A methionine, long, flexible and nonpolar, stands out from a helix at the binding site of the target, a DUF1311 domain-containing protein from Burkholderiaceae (the sequence may cover only one domain). It faces a helical minibinder of 93 residues. All structures here are models, and every change in binding is a computed estimate that no experiment has checked.

Target sequence: MRFPLVSAAALAFLSAPAWSAQSDCMTTATTQQAMNACAGQKLKASDQQLNTTYNALLAKTSKPGGEQLRKAQRAWVAWRDAQCQFDTLGTRQGSVNPMVYTLCVNDLTQQQTKHLAAQLHCEEGDLSCGGQ

Starting binder: MSDDEAARIRAELAELRDYIEQYAKLVDRLERRVANGLPPDPRSSPELLLRMAEVQLGELEELIERSGGEPSPEMREQRARLEEVRARVRAAA

That methionine is target M35, which lies with target V96 and M99 against the binder's second helix. The binder's first helix runs along the target loop from G90 to S95, and a binder loop reaches target V100 and D107. Each step makes substitutions in the reference, the best design so far, and is compared with it.

## Step 1: R51→K

With R51→K, computed binding goes up. On the binder's second helix, lysine retains the arginine's hydrogen bonds to the backbone of target T27 and A29, while its packing shifts from target T27 to M35. The slimmer side chain may lie more easily against the methionine. This variant becomes the reference.

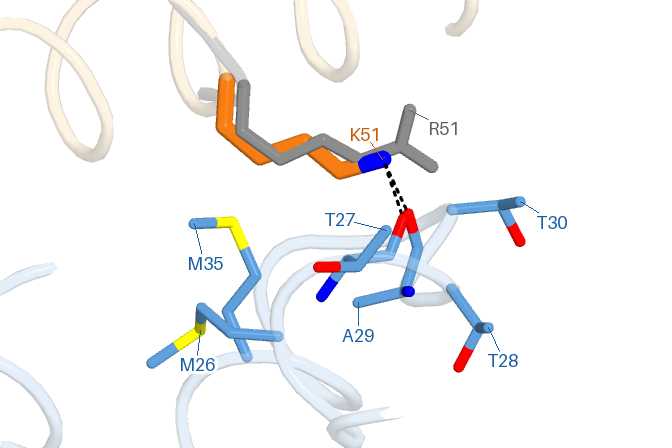
R51→K among target M26, T27, A29 and M35, with the old side chain gray, the new one orange and the target's residues blue. Here and below, any dashes link polar atoms that lie close in one sampled model; a bond that most other predictions lack is treated as absent in the text.

## Step 2: E59→G

E59→G is predicted to be tolerated. The glutamate, further along the second helix, only grazes target T30, T31 and Q32, so little seems to be lost when glycine leaves no lasting contact. The reference keeps E59.

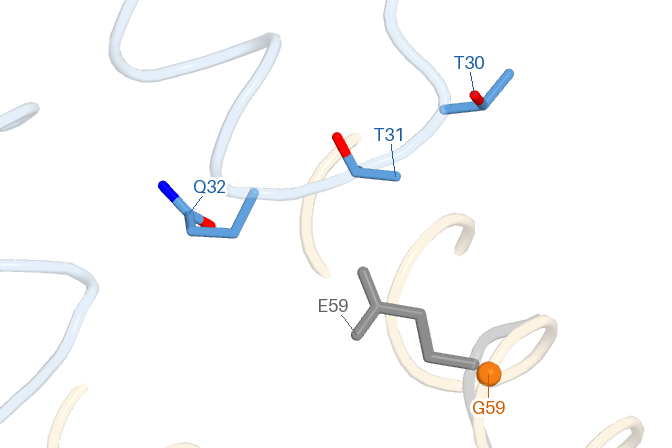
E59→G beside target T30, T31 and Q32.

## Step 3: K51→M + M52→L + V55→S

The modelled interface deteriorates severely with K51→M + M52→L + V55→S, and the binder can no longer be placed reliably. In the reference, these second-helix residues all touch target M35. Methionine cannot reproduce the lysine's hydrogen bonds, leucine is shorter than methionine, and serine offers less nonpolar surface than valine. Any of these could be responsible, and none is kept.

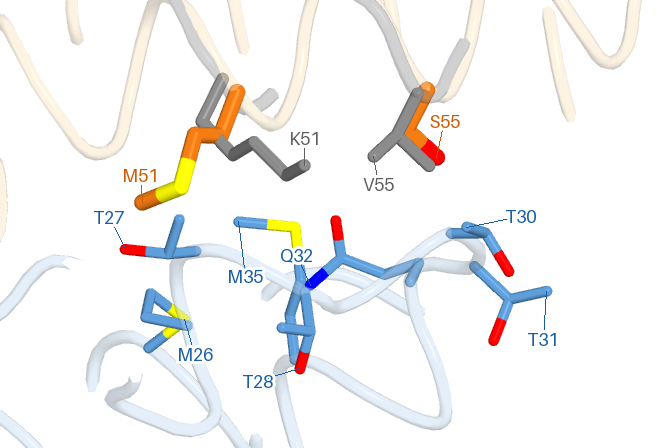
K51→M and V55→S, laid onto the earlier design's pose, near target T27, T30, T31 and M35.

## Step 4: L48→R

L48→R is far inferior by the score. Leucine, early in the second helix, rests on target M26 and M99, whereas arginine lies against target L103 instead. A charged group probably suits this nonpolar patch poorly, and the leucine stays.

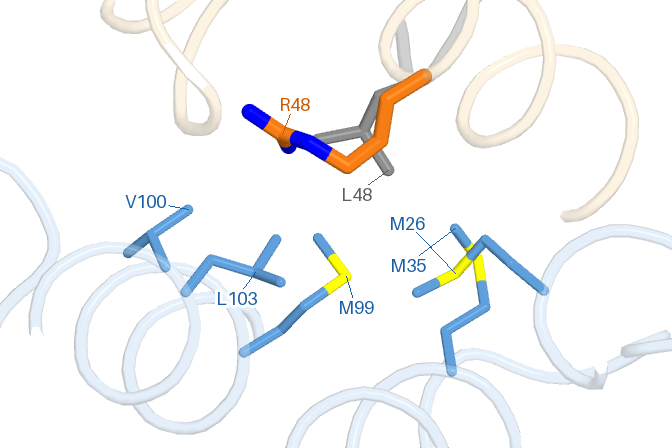
L48→R with target M26, M99 and L103.

## Step 5: A87→E

Computed binding holds about level with A87→E. This position is on the binder's third helix, where neither residue makes sustained contact with the target. The reference is unchanged.

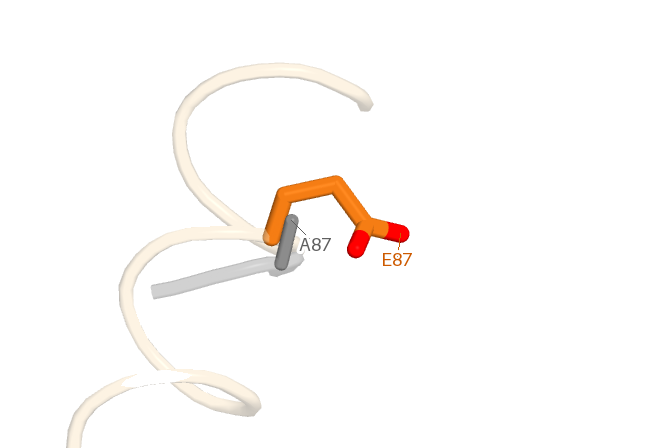
A87→E, with no target residue close enough to be drawn.

## Step 6: M52→R

M52→R is predicted to be severely damaging. The binder's methionine nestles against target M35, V96 and M99, and with arginine no dependable binding arrangement emerges. Arginine has the reach, but probably brings a charge where water cannot easily stabilize it. M52 is retained.

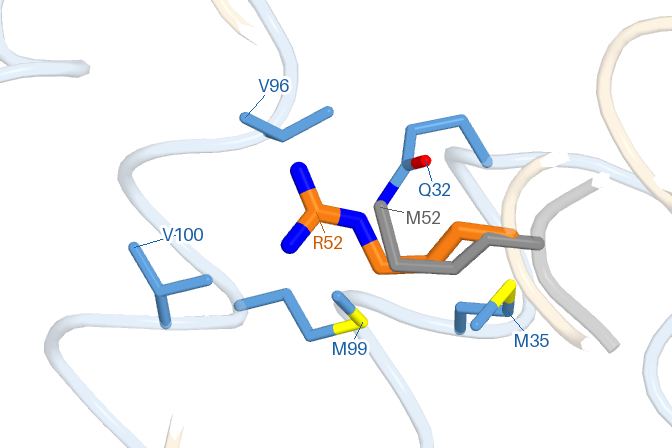
M52→R facing target M35, V96 and M99.

## Step 7: Y19→T

The modelled interface improves with Y19→T. On the first helix, tyrosine hydrogen-bonds to target Q32 and leans on Q32 and V96, while threonine hydrogen-bonds to target S95. A small hydroxyl-bearing residue may fit better beside this loop, although the contacts alone do not explain why the exchange pays. T19 joins K51 in the reference.

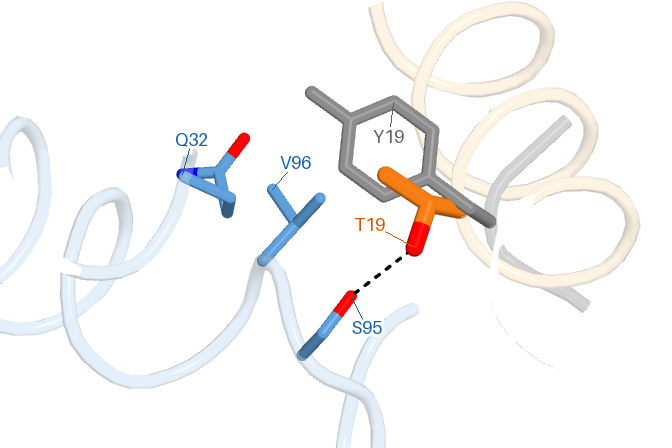
Y19→T near target Q32, S95 and V96.

## Step 8: M52→E

Computed binding goes down sharply with M52→E. Glutamate still meets target M35 but loses the methionine's packing with V96 and M99. Since arginine also fares badly, this nonpolar cluster appears to disfavor charge of either sign. The substitution is dropped.

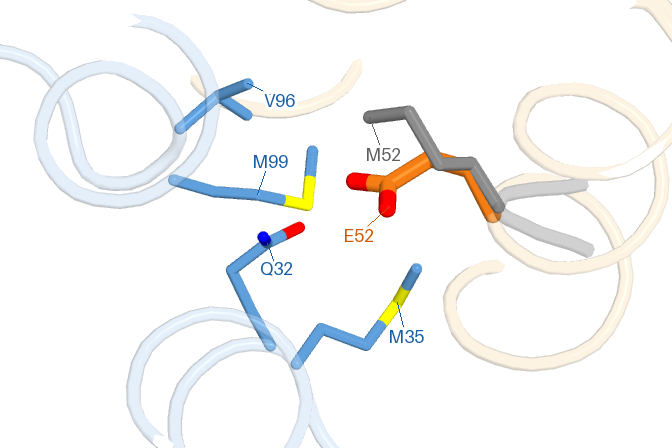
M52→E against target M35, V96 and M99.

## Step 9: L48→Q

L48→Q makes the modelled interface deteriorate greatly. In the current reference, leucine sits against target M99 and L103, whereas glutamine merely brushes target M26, M35 and M99. Even a neutral polar group seems a poor replacement for hydrocarbon here, so L48 remains.

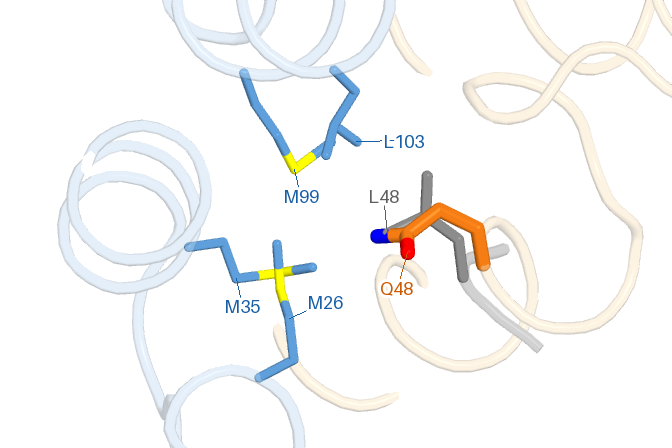
L48→Q among target M26, M35, M99 and L103.

## Step 10: Q56→F

By the score, Q56→F is far inferior. The second-helix glutamine has only slight contact with target Q32, while phenylalanine presses against Q32 and M35. The added packing does not account for the result, though a rigid ring might crowd the neighboring binder residues that also use target M35. It is not adopted.

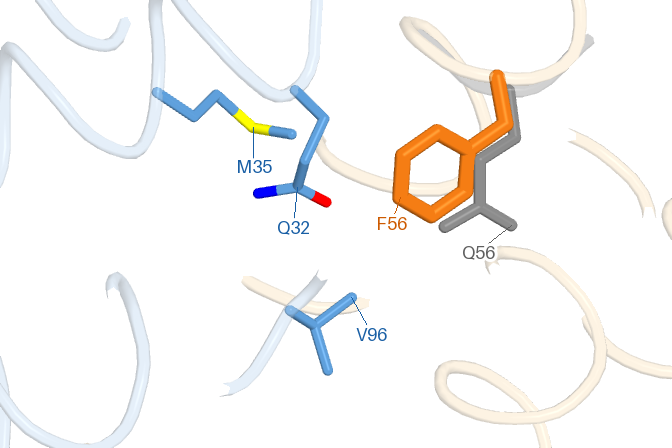
Q56→F beside target Q32 and M35.

## Step 11: M52→I

M52→I is predicted to be highly damaging. Isoleucine keeps contact with target M35 and M99 but not V96, and binder E59 gains a hydrogen bond to the backbone of target Q32. Nonpolar character is evidently not enough: a shorter side chain branched near its base probably cannot follow the methionine's path. The reference stands.

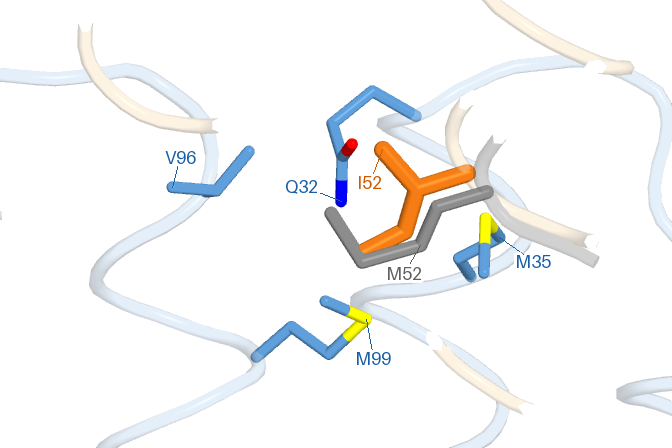
M52→I with target M35, V96 and M99.

## Step 12: L48→E + M52→Q + Q56→M

With L48→E + M52→Q + Q56→M, computed binding goes down steeply, and the binder's position becomes uncertain. Polar groups replace the side chains that cover target M35, V96, M99 and L103, while methionine replaces the glutamine near target Q32. The loss agrees with earlier steps at positions 48 and 52, but cannot be assigned to one substitution. The set is discarded.

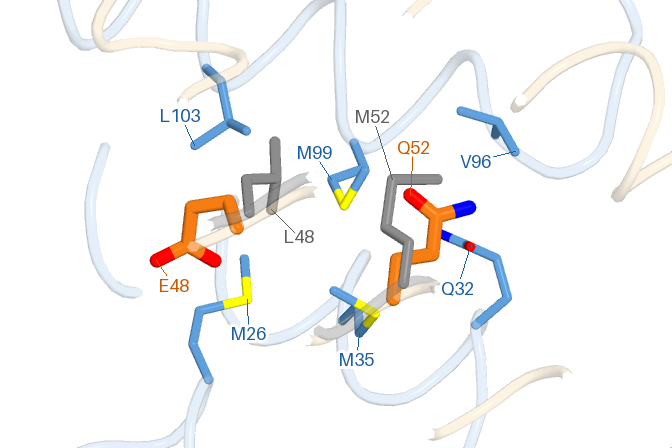
M52→Q and L48→E, laid onto the earlier design's pose, near target M35, V96, M99 and L103.

## Step 13: E59→K

E59→K leaves the design about equal by the score. Glutamate now rests on target T31, and lysine finds no stable partner. Elsewhere, binder L48 gains target M26 and binder R43 loses target C104. As both removal and reversal of the charge are tolerated, position 59 probably contributes little. E59 is kept.

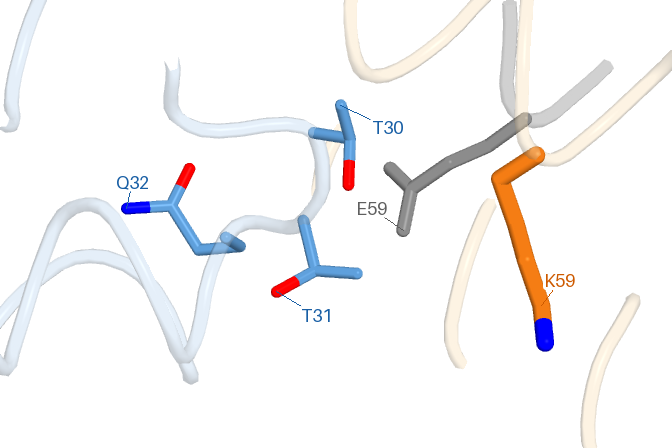
E59→K near target T30, T31 and Q32.

## Step 14: R29→E + D41→P + R43→Y

R29→E + D41→P + R43→Y is predicted to be advantageous. Position 29, on the first helix, and position 41, in the loop, have no persistent target contact before or after. At loop position 43, arginine lies on target L103 and C104, and tyrosine extends that coverage to T88 and V100. The broad ring is a plausible source of the gain, but proline may stiffen the loop and glutamate alters the binder's charge, so the credit cannot be separated. All three enter the reference.

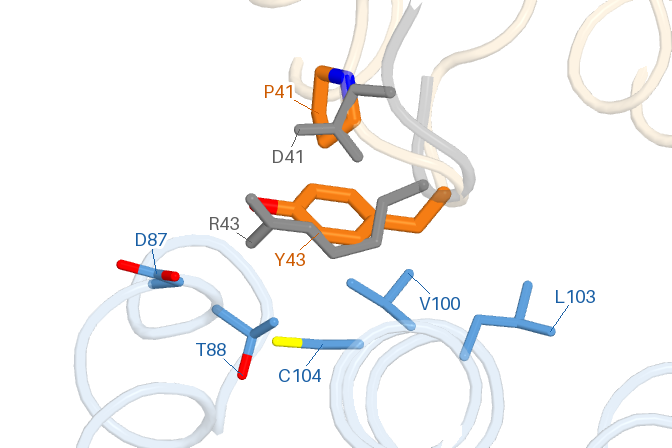
R43→Y and D41→P with target T88, V100, L103 and C104.

## Step 15: R81→K

The modelled interface is about as good with R81→K. Neither residue at this third-helix position engages the target. Binder D18 gains hydrogen bonds to target S95, including its backbone, and binder T19 meets target Q32, but these distant shifts bring no clear benefit. R81 stays.

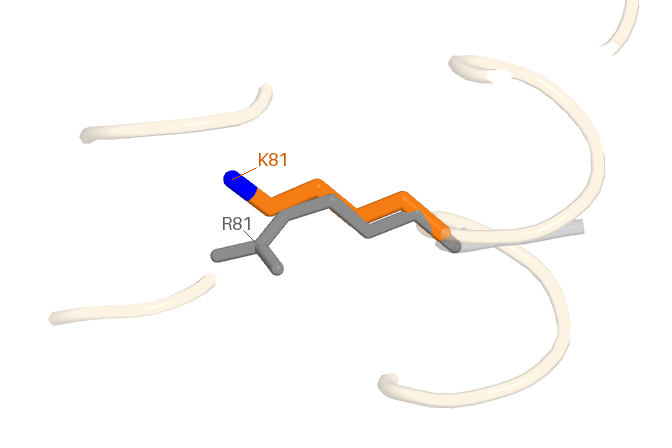
R81→K, too far from the target for any of its residues to be drawn.

## Step 16: Y43→I

Computed binding goes down with Y43→I. Isoleucine holds target V100 and C104 but gives up T88 and L103, and binder K25 loses its hydrogen bond to the backbone of target G90. New packing by binder T19, L26 and L48 does not compensate. This suggests that the ring's breadth is useful, and Y43 is retained.

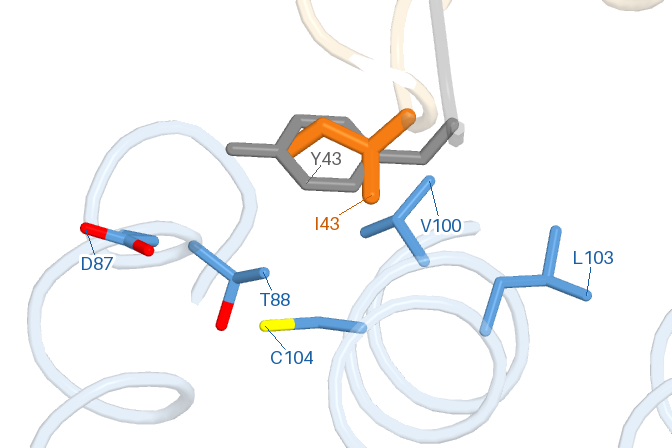
Y43→I facing target T88, V100, L103 and C104.

## Step 17: M52→R

In the current reference, M52→R is inferior by the score, though less drastically than in step 6. Arginine contacts target M35 but not V96 or M99. Binder Y23 gains a hydrogen bond and packing with target Q32, and binder T19 trades its bond to target S95 for contact with V96. Binder L48 and V55 lose target M99 and T31, respectively. The interface seems to rearrange around the charge without making up the loss, so M52 stays.

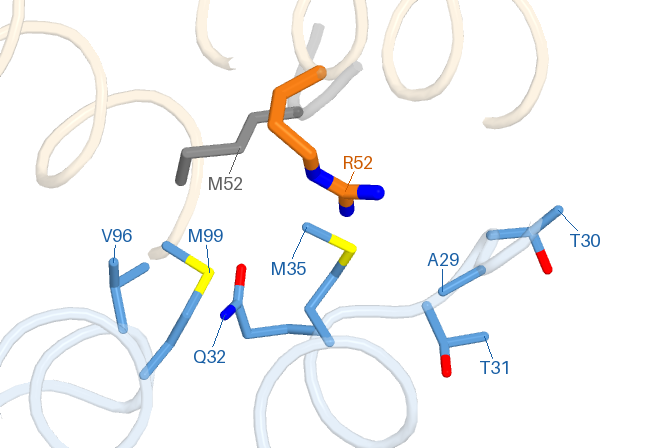
M52→R among target Q32, M35, V96 and M99.

## Step 18: Q56→S

The modelled interface deteriorates with Q56→S. Serine loses the glutamine's light touch on target Q32, while binder L26 gains contact with target T91. Such small changes hardly explain the decline. Since phenylalanine is also unfavorable, a flexible side chain of intermediate size may fit best, and Q56 is kept.

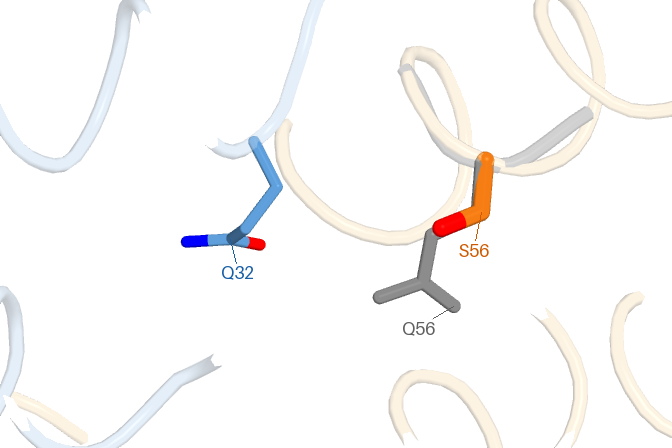
Q56→S beside target Q32.

## Step 19: Y43→V + L48→F + I64→M

Y43→V + L48→F + I64→M is predicted to be very damaging. Valine keeps target V100 and L103 but loses T88 and C104. Phenylalanine adds target M35 and L103 to the leucine's contacts with M26 and M99, while position 64, on the second helix, stays clear of the target.

On the first helix, binder Q22 and K25 lose their hydrogen bonds to the backbone of target S95, V96 and G90, although binder D18 now bonds to target S95 and binder T19 touches target Q32. The changed bulk may tilt the binder, but no single substitution can be blamed, and none is carried forward.

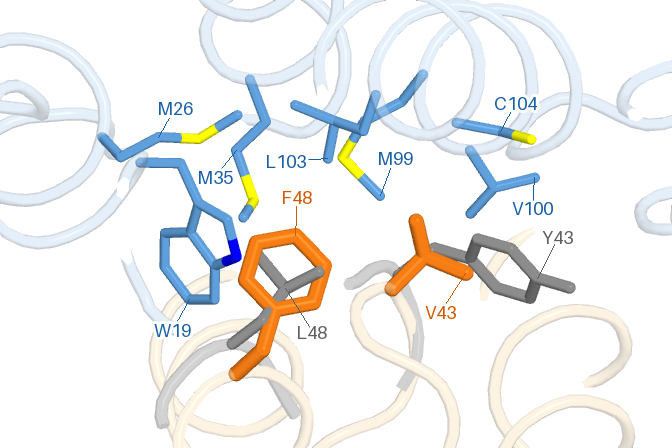
L48→F and Y43→V near target M26, M35, M99, V100 and L103.

## The resulting design

The best design is the reference from step 14, carrying Y19→T + R29→E + D41→P + R43→Y + R51→K. It is far superior to the start by the score, and its interface is predicted with confidence.

Final binder: MSDDEAARIRAELAELRDTIEQYAKLVDELERRVANGLPPPPYSSPELLLKMAEVQLGELEELIERSGGEPSPEMREQRARLEEVRARVRAAA

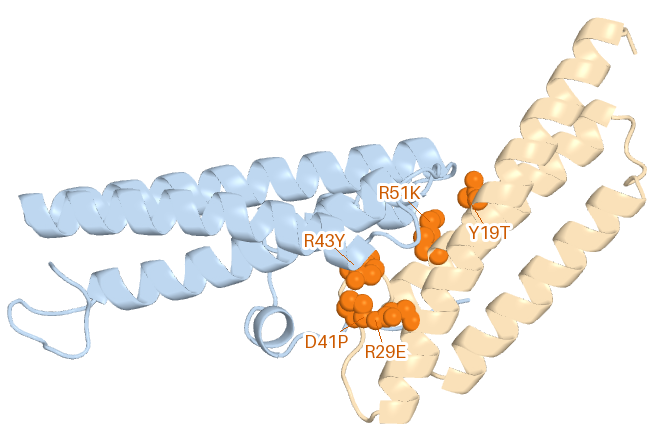
The whole final complex, with the target pale blue, the binder pale orange and the side chains that differ from the start as orange spheres.

## What the target asks of a binder

The predictions favor a closely fitted nonpolar core on the binder's second helix. Methionine at 52 spans target M35, V96 and M99, and leucine at 48 covers target M26 and M99. Binder V55 adjoins them over target T30, T31 and M35, though it is never varied alone. At binder position 43, tyrosine is favored, with a ring broad enough to extend from target T88 to L103.

Around this core, the models favor hydrogen bonds from binder K51 to the backbone of target T27 and A29, and from binder T19 to target S95. Binder Q22 and K25 bond to the backbone of the target's G90–V96 stretch, although their importance is not tested directly. Glutamine is preferred at binder position 56, while 59, 81 and 87 accept the substitutions tried.

The predictions argue against charged or polar residues at binder positions 48 and 52, isoleucine at 43 or 52, and either a bulky ring or a very short side chain at 56. Extra contacts alone do not ensure better computed binding, which appears to depend on side chains matching the target's shape as well as its chemistry.